Q: The target is a DUF3887 domain-containing protein, with this sequence: MKQAIPFILPAMLMAFGSAQAQTAPAQQPAQSSQQAPQQAPAPTPASAEQTASCGGAVNKALTAMDKGDFNGATQSFDPNGKPTSDKLQQAWGALTQQYGKAKSIGGADKGQMVQGYTVVLVPMQFDKGKVGAEAACGVNGQLVVLRFGLMPNAAGSKS

The starting minibinder is: MTLEEIQEEYKEDLEKAGYKVLEPIESFVRGVEIKEYGPFFYEDDEEFQKIKYNYIAKLLEYIKQ

Computed backbone of the complex, before any changes:
């Protein structure tokens, strides 16, 4: 039984001139409440052992995802709150869809300690750009954070 | 603070310092998938590194809650 509710002339699909996006009016400078709270102190260097342990966990996860072994990739994560293999597959797939294939996966160096966690950055070269995998590992060397982000060329500063 | 609030503060800190904020990339904080406003990993930029590690510290504090 088909009920037509025709009144709603759906807006004519105006070409979206790259005009303004729209609607929710949120153009206000919302930082009247503070100067930036003070940054944390600079991180301190992790030991070579901590850097190697965390970097190894990251490299195992990235290598497994690159081979399509998303179940294996979950093994690098702390069991408390590790991602599902489906979520890792979606994230890796989004990277490869946007940037192509990973051509190389580098090693971690210069690990840093932040609040008792080891933080490492692993550079990767994709067909269409350099992508970093930055991770935080607990004291057991297992991942609790895995972030992806672009690593610009040396010319990628402000302005 | 929620993850969303931490991410918005990071975006604001980057913008105030003049860094470009990009489209989010998928990331994971203790297994929870989040979208981060495309962080640039400027390895040689001390100001960016300070903002980044401040953000990382807040993420790690969130995880401990």
């Amino acid at each position: 039984m088909k009920q037509a509710i025709p009144f709603i002339l759906p807006a004519m699909l105006m070409a979206f001139g790259s005009a303004q996006a729209q609607t929710a009016p949120a153009q206000q400078p919302a930082q009247s409440s503070q100067q930036a709270p003070q940054q944390a102190p600079a991180p301190t260097p992790a030991s070579a052992e901590q850097t190697a342990s965390c970097g190894g966990a990251v490299n195992k996860a990235l290598t497994a995802m690159d081979k399509g072994d998303f179940n294996g990739a979950t093994q690098s994560f702390d069991p408390n709150g590790k991602p599902t293999s489906d979520k890792l597959q979606q994230a890796w797939g989004a990277l490869t869809q946007q940037y192509g294939k990973a051509k190389s996966i580098g090693g971690a160096d210069k690990g840093q300690m932040v609040q008792g966690y080891t933080v490492v950055l692993v550079p990767m070269q994709f067909d269409k750009g350099k992508v970093g995998a930055e991770a935080a590992c607990g004291v057991n060397g297992q991942l609790v954070v895995l972030r992806f982000g672009l690593m610009p060329n040396a010319a990628g500063s402000k302005s | 603070m929620t993850l969303e609030e931490i991410q918005e503060e990071y975006k604001e800190d980057l913008e105030k310092a003049g860094y470009k904020v990009l489209e989010p990339i998928e990331s994971f904080v203790r297994g929870v998938e989040i979208k981060e406003y495309g962080p640039f990993f400027y390895e040689d930029d001390e100001e960016f590194q300070k903002i980044k590690y401040n953000y990382i510290a807040k993420l790690l504090e969130y995880i401990k809650q």

A: All structures and outcomes discussed here are computed predictions, not laboratory measurements.

Q: How does R30F/F41G/K64N change the binder's affinity for the target?

A: Probably raises it, and this candidate becomes the incumbent. F30 keeps the backbone hydrogen bond to target V144 and the contact with G81, while adding packing against D78, N80 and V144. N64 hydrogen-bonds to target Y117, where lysine bonded to Q115. G41 gives up a broad site that includes target L121, G132 and F148, but binder F40 now reaches G132 and may be filling the vacancy. No single substitution can be credited.

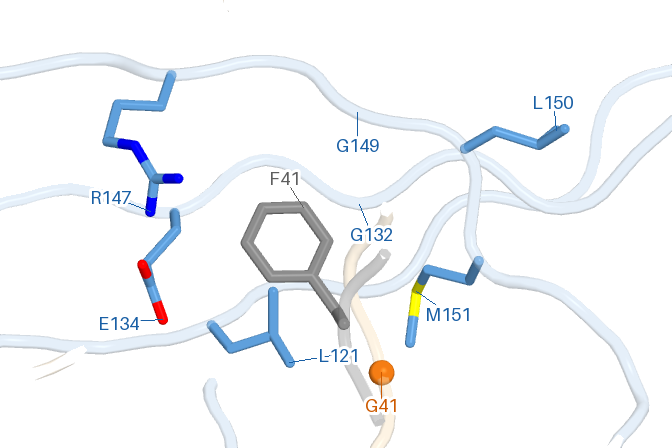
F41G beside target L121, G132 and M151, with the old side chain in gray, the new residue in orange and the target's residues in blue. Only one of the repeated predictions is pictured each time, with dashes for its possible hydrogen bonds; the text counts only contacts that most of the models share.

Q: Describe the change in predicted affinity resulting from F28H/K52Y.

A: Predicted affinity falls. F28 lies against target P83, K87, L88 and A91 and pairs with the L146 backbone; the smaller, more polar histidine keeps only K87 and A91. Y52 replaces a salt bridge to target E134 with a neutral hydrogen bond. Either loss could be responsible.

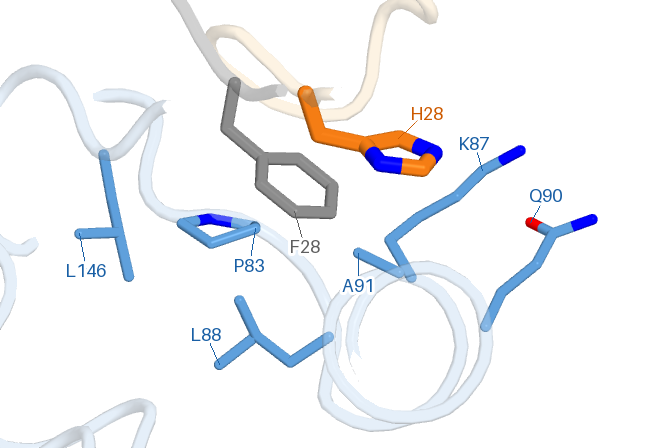
F28H with target P83, K87, L88, A91 and L146.

Q: Does N54M/A57Y favour binding or disfavour it?

A: It is predicted to disfavour it strongly. N54 only grazes target P37, Q39 and A40, and A57 sits lightly by target V114 and Q115. The candidate has no reliable modelled placement, so its contacts cannot be read. Tyrosine may be too bulky for the space alanine occupies.

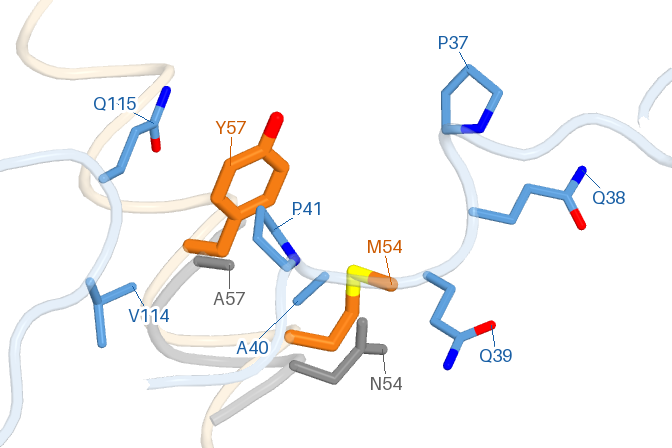
N54M/A57Y near target Q39, A40, V114 and Q115.

Q: How does G18L/A57P change affinity?

A: Probably lowers it sharply. In the incumbent, G18 just brushes target K158 and A57 makes little contact, while the candidate's binding arrangement is uncertain. The damage may be to the fold: proline removes a backbone hydrogen-bond donor from the second helix, and leucine may not suit a loop shaped around glycine.

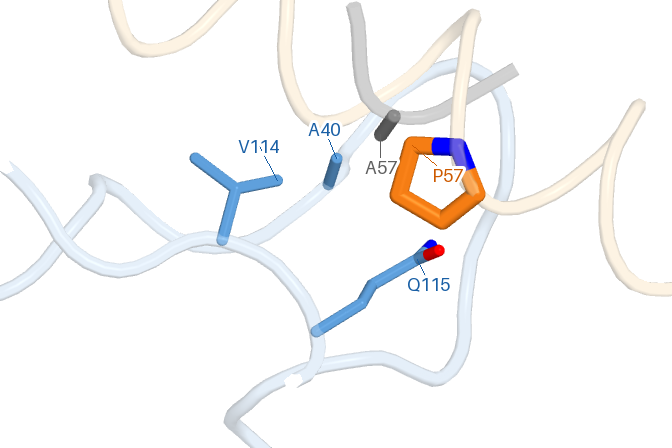
A57P laid onto the incumbent's pose, near target A40, V114 and Q115.

Q: What happens to predicted affinity with Y10H/K52L?

A: It falls steeply, and no dependable complex emerges. Y10, in the first helix, only skims target R147, whereas K52, in the second, forms a salt bridge with target E134. Leucine cannot pair with that charge, a plausible cost, though Y10H may contribute.

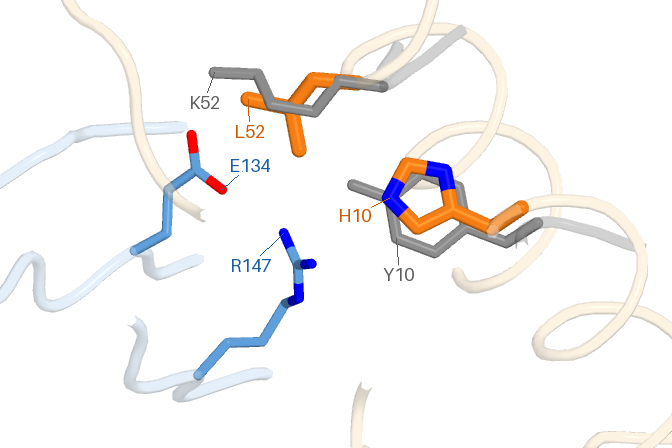
Y10H/K52L with target E134 and R147.

Q: Is binding favoured or disfavoured by L22P/A57S?

A: Favoured, according to the prediction, and both substitutions are carried forward. S57 makes a backbone hydrogen bond with target Q115, although binder E61 loses its bond to that residue. P22 gives up leucine's contact with target L150, and binder Y42 gains a hydrogen bond to target S157. Proline may steady its loop, while serine keeps position 57 small.

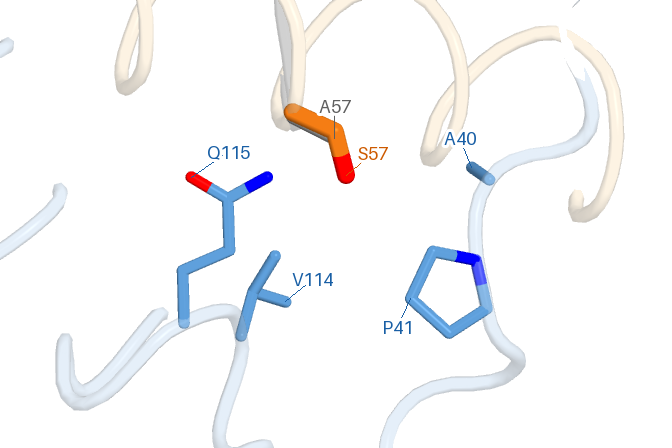
A57S beside target A40, V114 and Q115.

Q: How does I25T/F48Y change affinity for the target?

A: Probably lowers it. I25, on the first strand, rests against target L95, F148 and G149. Threonine keeps only F148, adding a hydrogen bond to its backbone. Binder Y42 also loses its bond to target S157. Neither aromatic at position 48 touches the target consistently, so any effect there is presumably indirect.

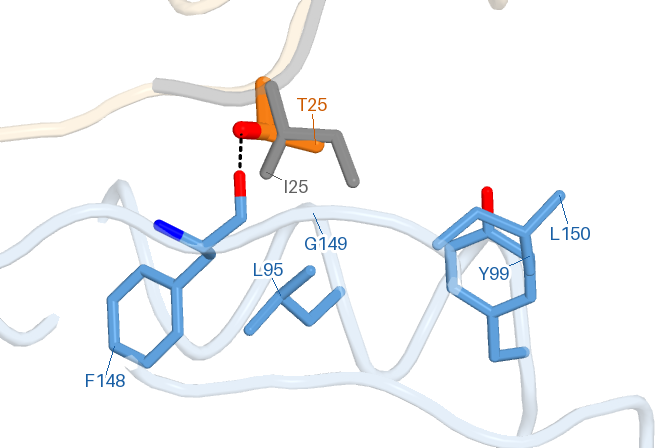
I25T with target L95, F148 and G149.

Q: Describe the change in predicted affinity from I25T/V32I.

A: Predicted affinity falls a long way. T25 again trades hydrophobic packing for a hydrogen bond to target F148. Position 32, on the second strand, has no lasting target contact before or after. The contacts do not explain the larger drop; isoleucine might crowd the binder's own fold.

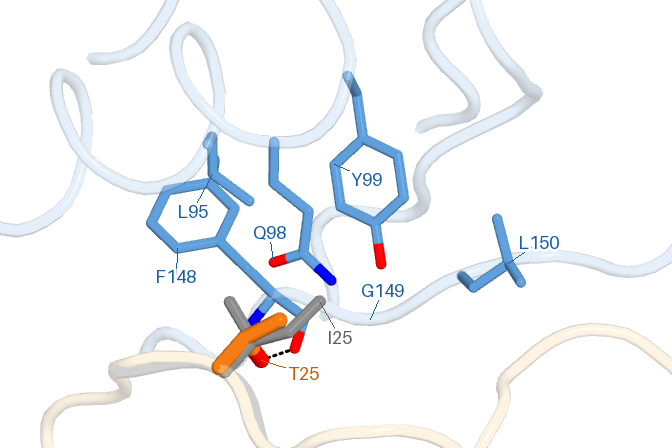
I25T near target L95, Q98, Y99 and F148.

Q: Does Y19E/F30L favour binding or disfavour it?

A: Disfavours it heavily, in the model. L30 retains target V144 but loses D78, N80 and G81, suggesting that this loop suits a broad aromatic ring. E19 loses tyrosine's packing against target K158 and forms no stable salt bridge in return. Binder A17 also lets go of K158.

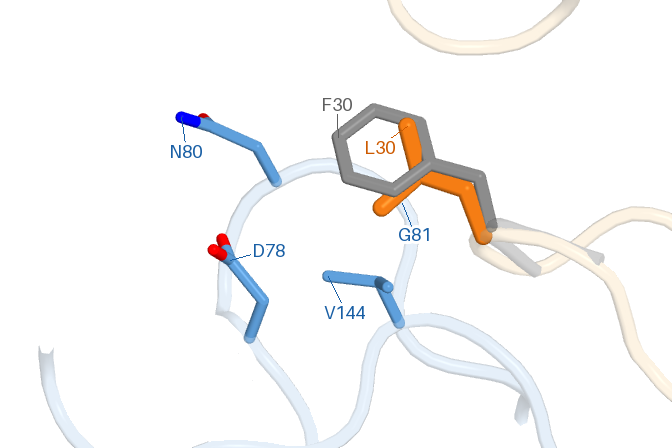
F30L with target D78, N80, G81 and V144.

Q: What does I25T/K35P do to affinity?

A: Probably raises it, making this the new incumbent. T25 hydrogen-bonds to the backbone of target F148, and binder E26 now pairs with that backbone as S27 loses its bond. Binder Y10 and E61 gain hydrogen bonds to target R147 and Q115, respectively. Position 35 makes no steady target contact as either residue. Since I25T fares worse with other partners, proline may help by shaping the second strand, but it is not tested alone.

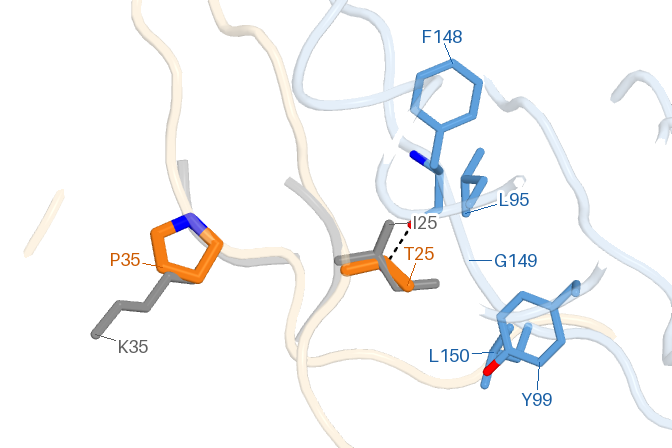
I25T/K35P with target L95, F148 and G149.

Q: How does predicted affinity respond to G18D/G41I?

A: It drops sharply. G41 makes a backbone hydrogen bond with target G156; isoleucine instead lies against target L121, G132 and G149 and bonds to L150. Meanwhile, binder E26 loses its pairing with target F148, and D18 finds no stable partner. The new loop contacts may come at the expense of strand alignment.

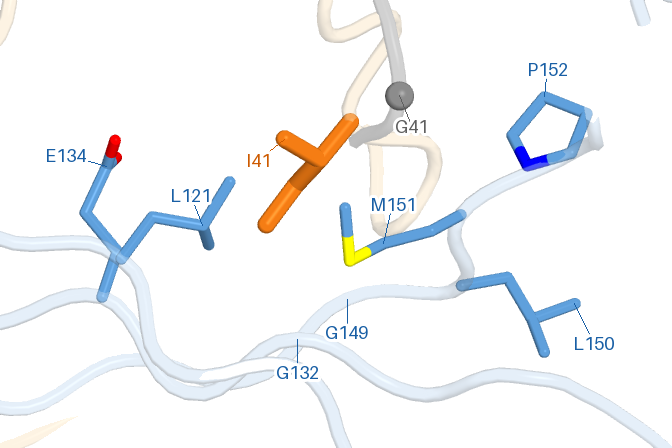
G41I among target L121, G132, G149 and L150.

Q: Does V29I/L59M favour binding or disfavour it?

A: It is expected to disfavour it greatly. Strand position 29 still packs against target V145, and helix position 59 still only grazes it, so the direct contacts explain little. Elsewhere, binder F30 loses target D78 and N80, and Y10 loses its bond to target R147. Even conservative substitutions may displace other parts of an interface.

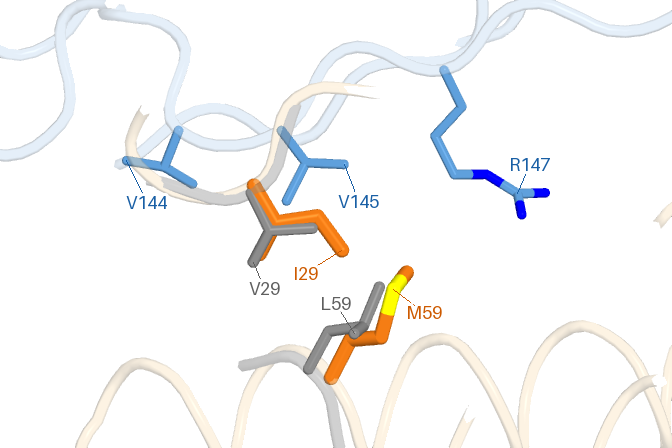
V29I/L59M near target V144, V145 and R147.

Q: How does T25S/E36F change affinity?

A: Probably lowers it a great deal. Serine keeps the hydrogen bond to target F148 but, lacking threonine's methyl group, loses the packing. F36 still touches target R147 but cannot form glutamate's salt bridge, and binder Y10 loses its bond there too. That arginine seems to prefer polar partners.

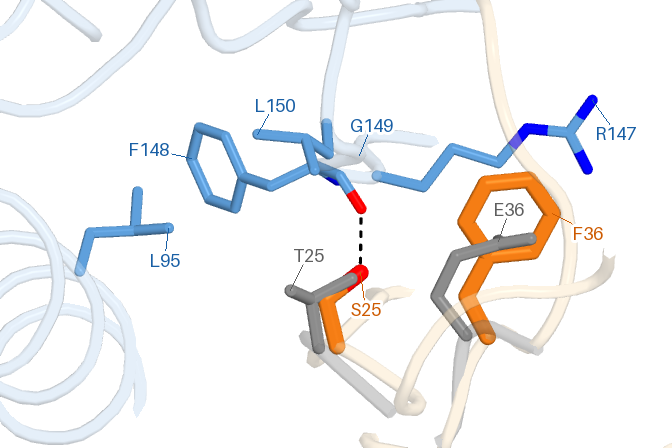
T25S/E36F with target R147 and F148.

Q: Describe the change in predicted affinity resulting from F40A/Y42F.

A: Predicted affinity falls steeply. In the incumbent, F40 fills the site first held by binder F41, touching target L121, G132, E134, R147, F148, G149 and M151. Alanine keeps only G132, G149 and the backbone bond to L150. Without its hydroxyl, residue 42 moves from target G156 and S157 to Q112 and V119. Emptying the aromatic site is a likely cost, though the two effects are not separated.

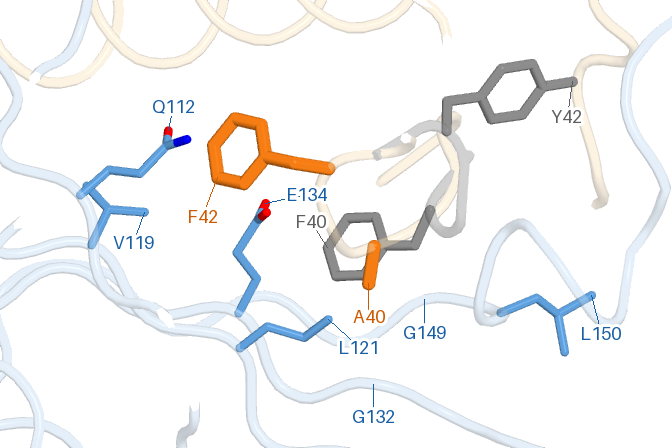
F40A/Y42F with target Q112, V119, L121, G132 and G149.

Q: Is binding favoured or disfavoured by E26V/E36Q/E47Q?

A: Disfavoured, the prediction suggests. V26 preserves both the contact with target A91 and the backbone bond to F148. Q36 makes a hydrogen bond to target R147 in place of a salt bridge, and Q47 loses the bridge to target K158. The missing charge pairs offer the simplest explanation.

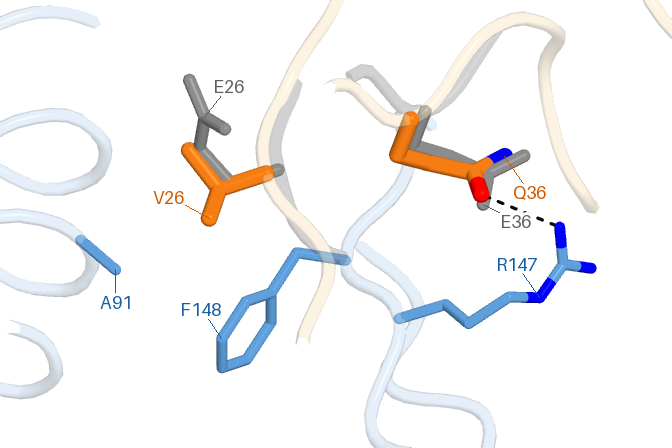
E26V/E36Q beside target A91, R147 and F148.

Q: How does G41Q/Y42F change affinity for the target?

A: Probably lowers it severely. The incumbent's G41 and Y42 hold the target loop at G156 and S157, but the candidate cannot be placed with confidence. Adding a side chain at 41 and removing the hydroxyl at 42 may upset the loop that presents binder F40.

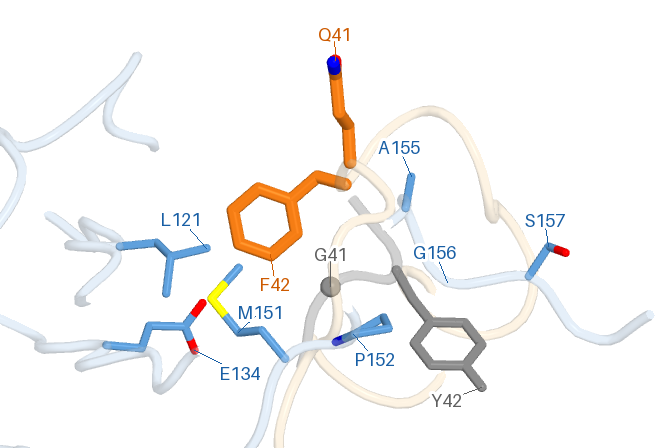
G41Q/Y42F laid onto the incumbent's pose, near target M151, G156 and S157.

Q: What is the change in predicted affinity with A17S/G41S/L59Y?

A: It falls by a wide margin, and the binder shifts on the target. S17 loses the backbone bond with target K158, S41 loses the one with target G156, and Y59 gives up a faint contact with target V145. Binder T25 also parts from target F148. Each substitution adds bulk, and any could cause the shift.

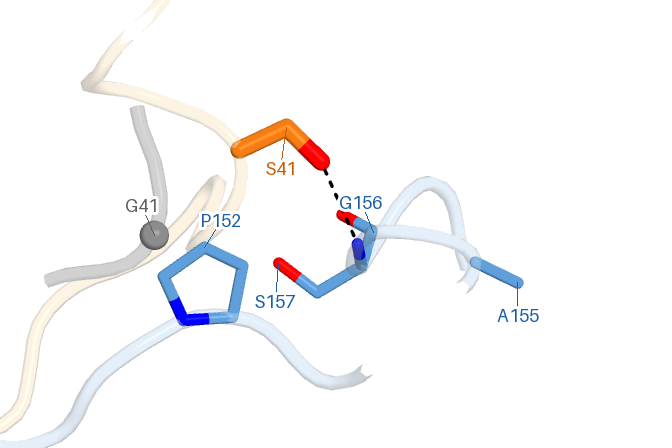
G41S, with the old binder laid onto the new pose, near target P152, A155, G156 and S157.

Q: Which design is best overall?

A: The one carrying L22P/I25T/R30F/K35P/F41G/A57S/K64N, predicted to bind far better than the start, with a confidently modelled interface: MTLEEIQEEYKEDLEKAGYKVPEPTESFVFGVEIPEYGPFGYEDDEEFQKIKYNYISKLLEYINQ

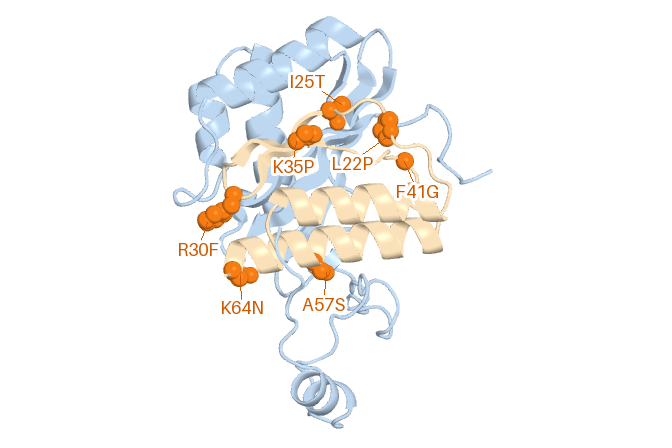
The final complex, with the target in pale blue, the binder in pale orange and side chains that differ from the start as orange spheres.

Q: What does this target want from a binder?

A: The predictions favour backbone pairing from binder positions 26, 28 and 30 to target F148, L146 and V144, supported by aromatic packing. Phenylalanine suits 28, against target P83 and L88; 30, against the target's D78 loop; and 40, in the site around target L121 and G149. Binder Y53, I56 and L60, none of them varied, cover the patch formed by target V114, Y117 and V119.

They also favour complementary charges: binder E36, E47 and K52 opposite target R147, K158 and E134. Glycine at 41, tyrosine at 42 and a small residue at 57 fare best. Threonine at 25 appears in an improvement only alongside proline at 35.

Because the substitutions come in groups, these preferences are inferences. With that caution, the predictions argue against shrinking the aromatic anchors, removing the salt bridges, or adding bulk at 18, 41 or 57.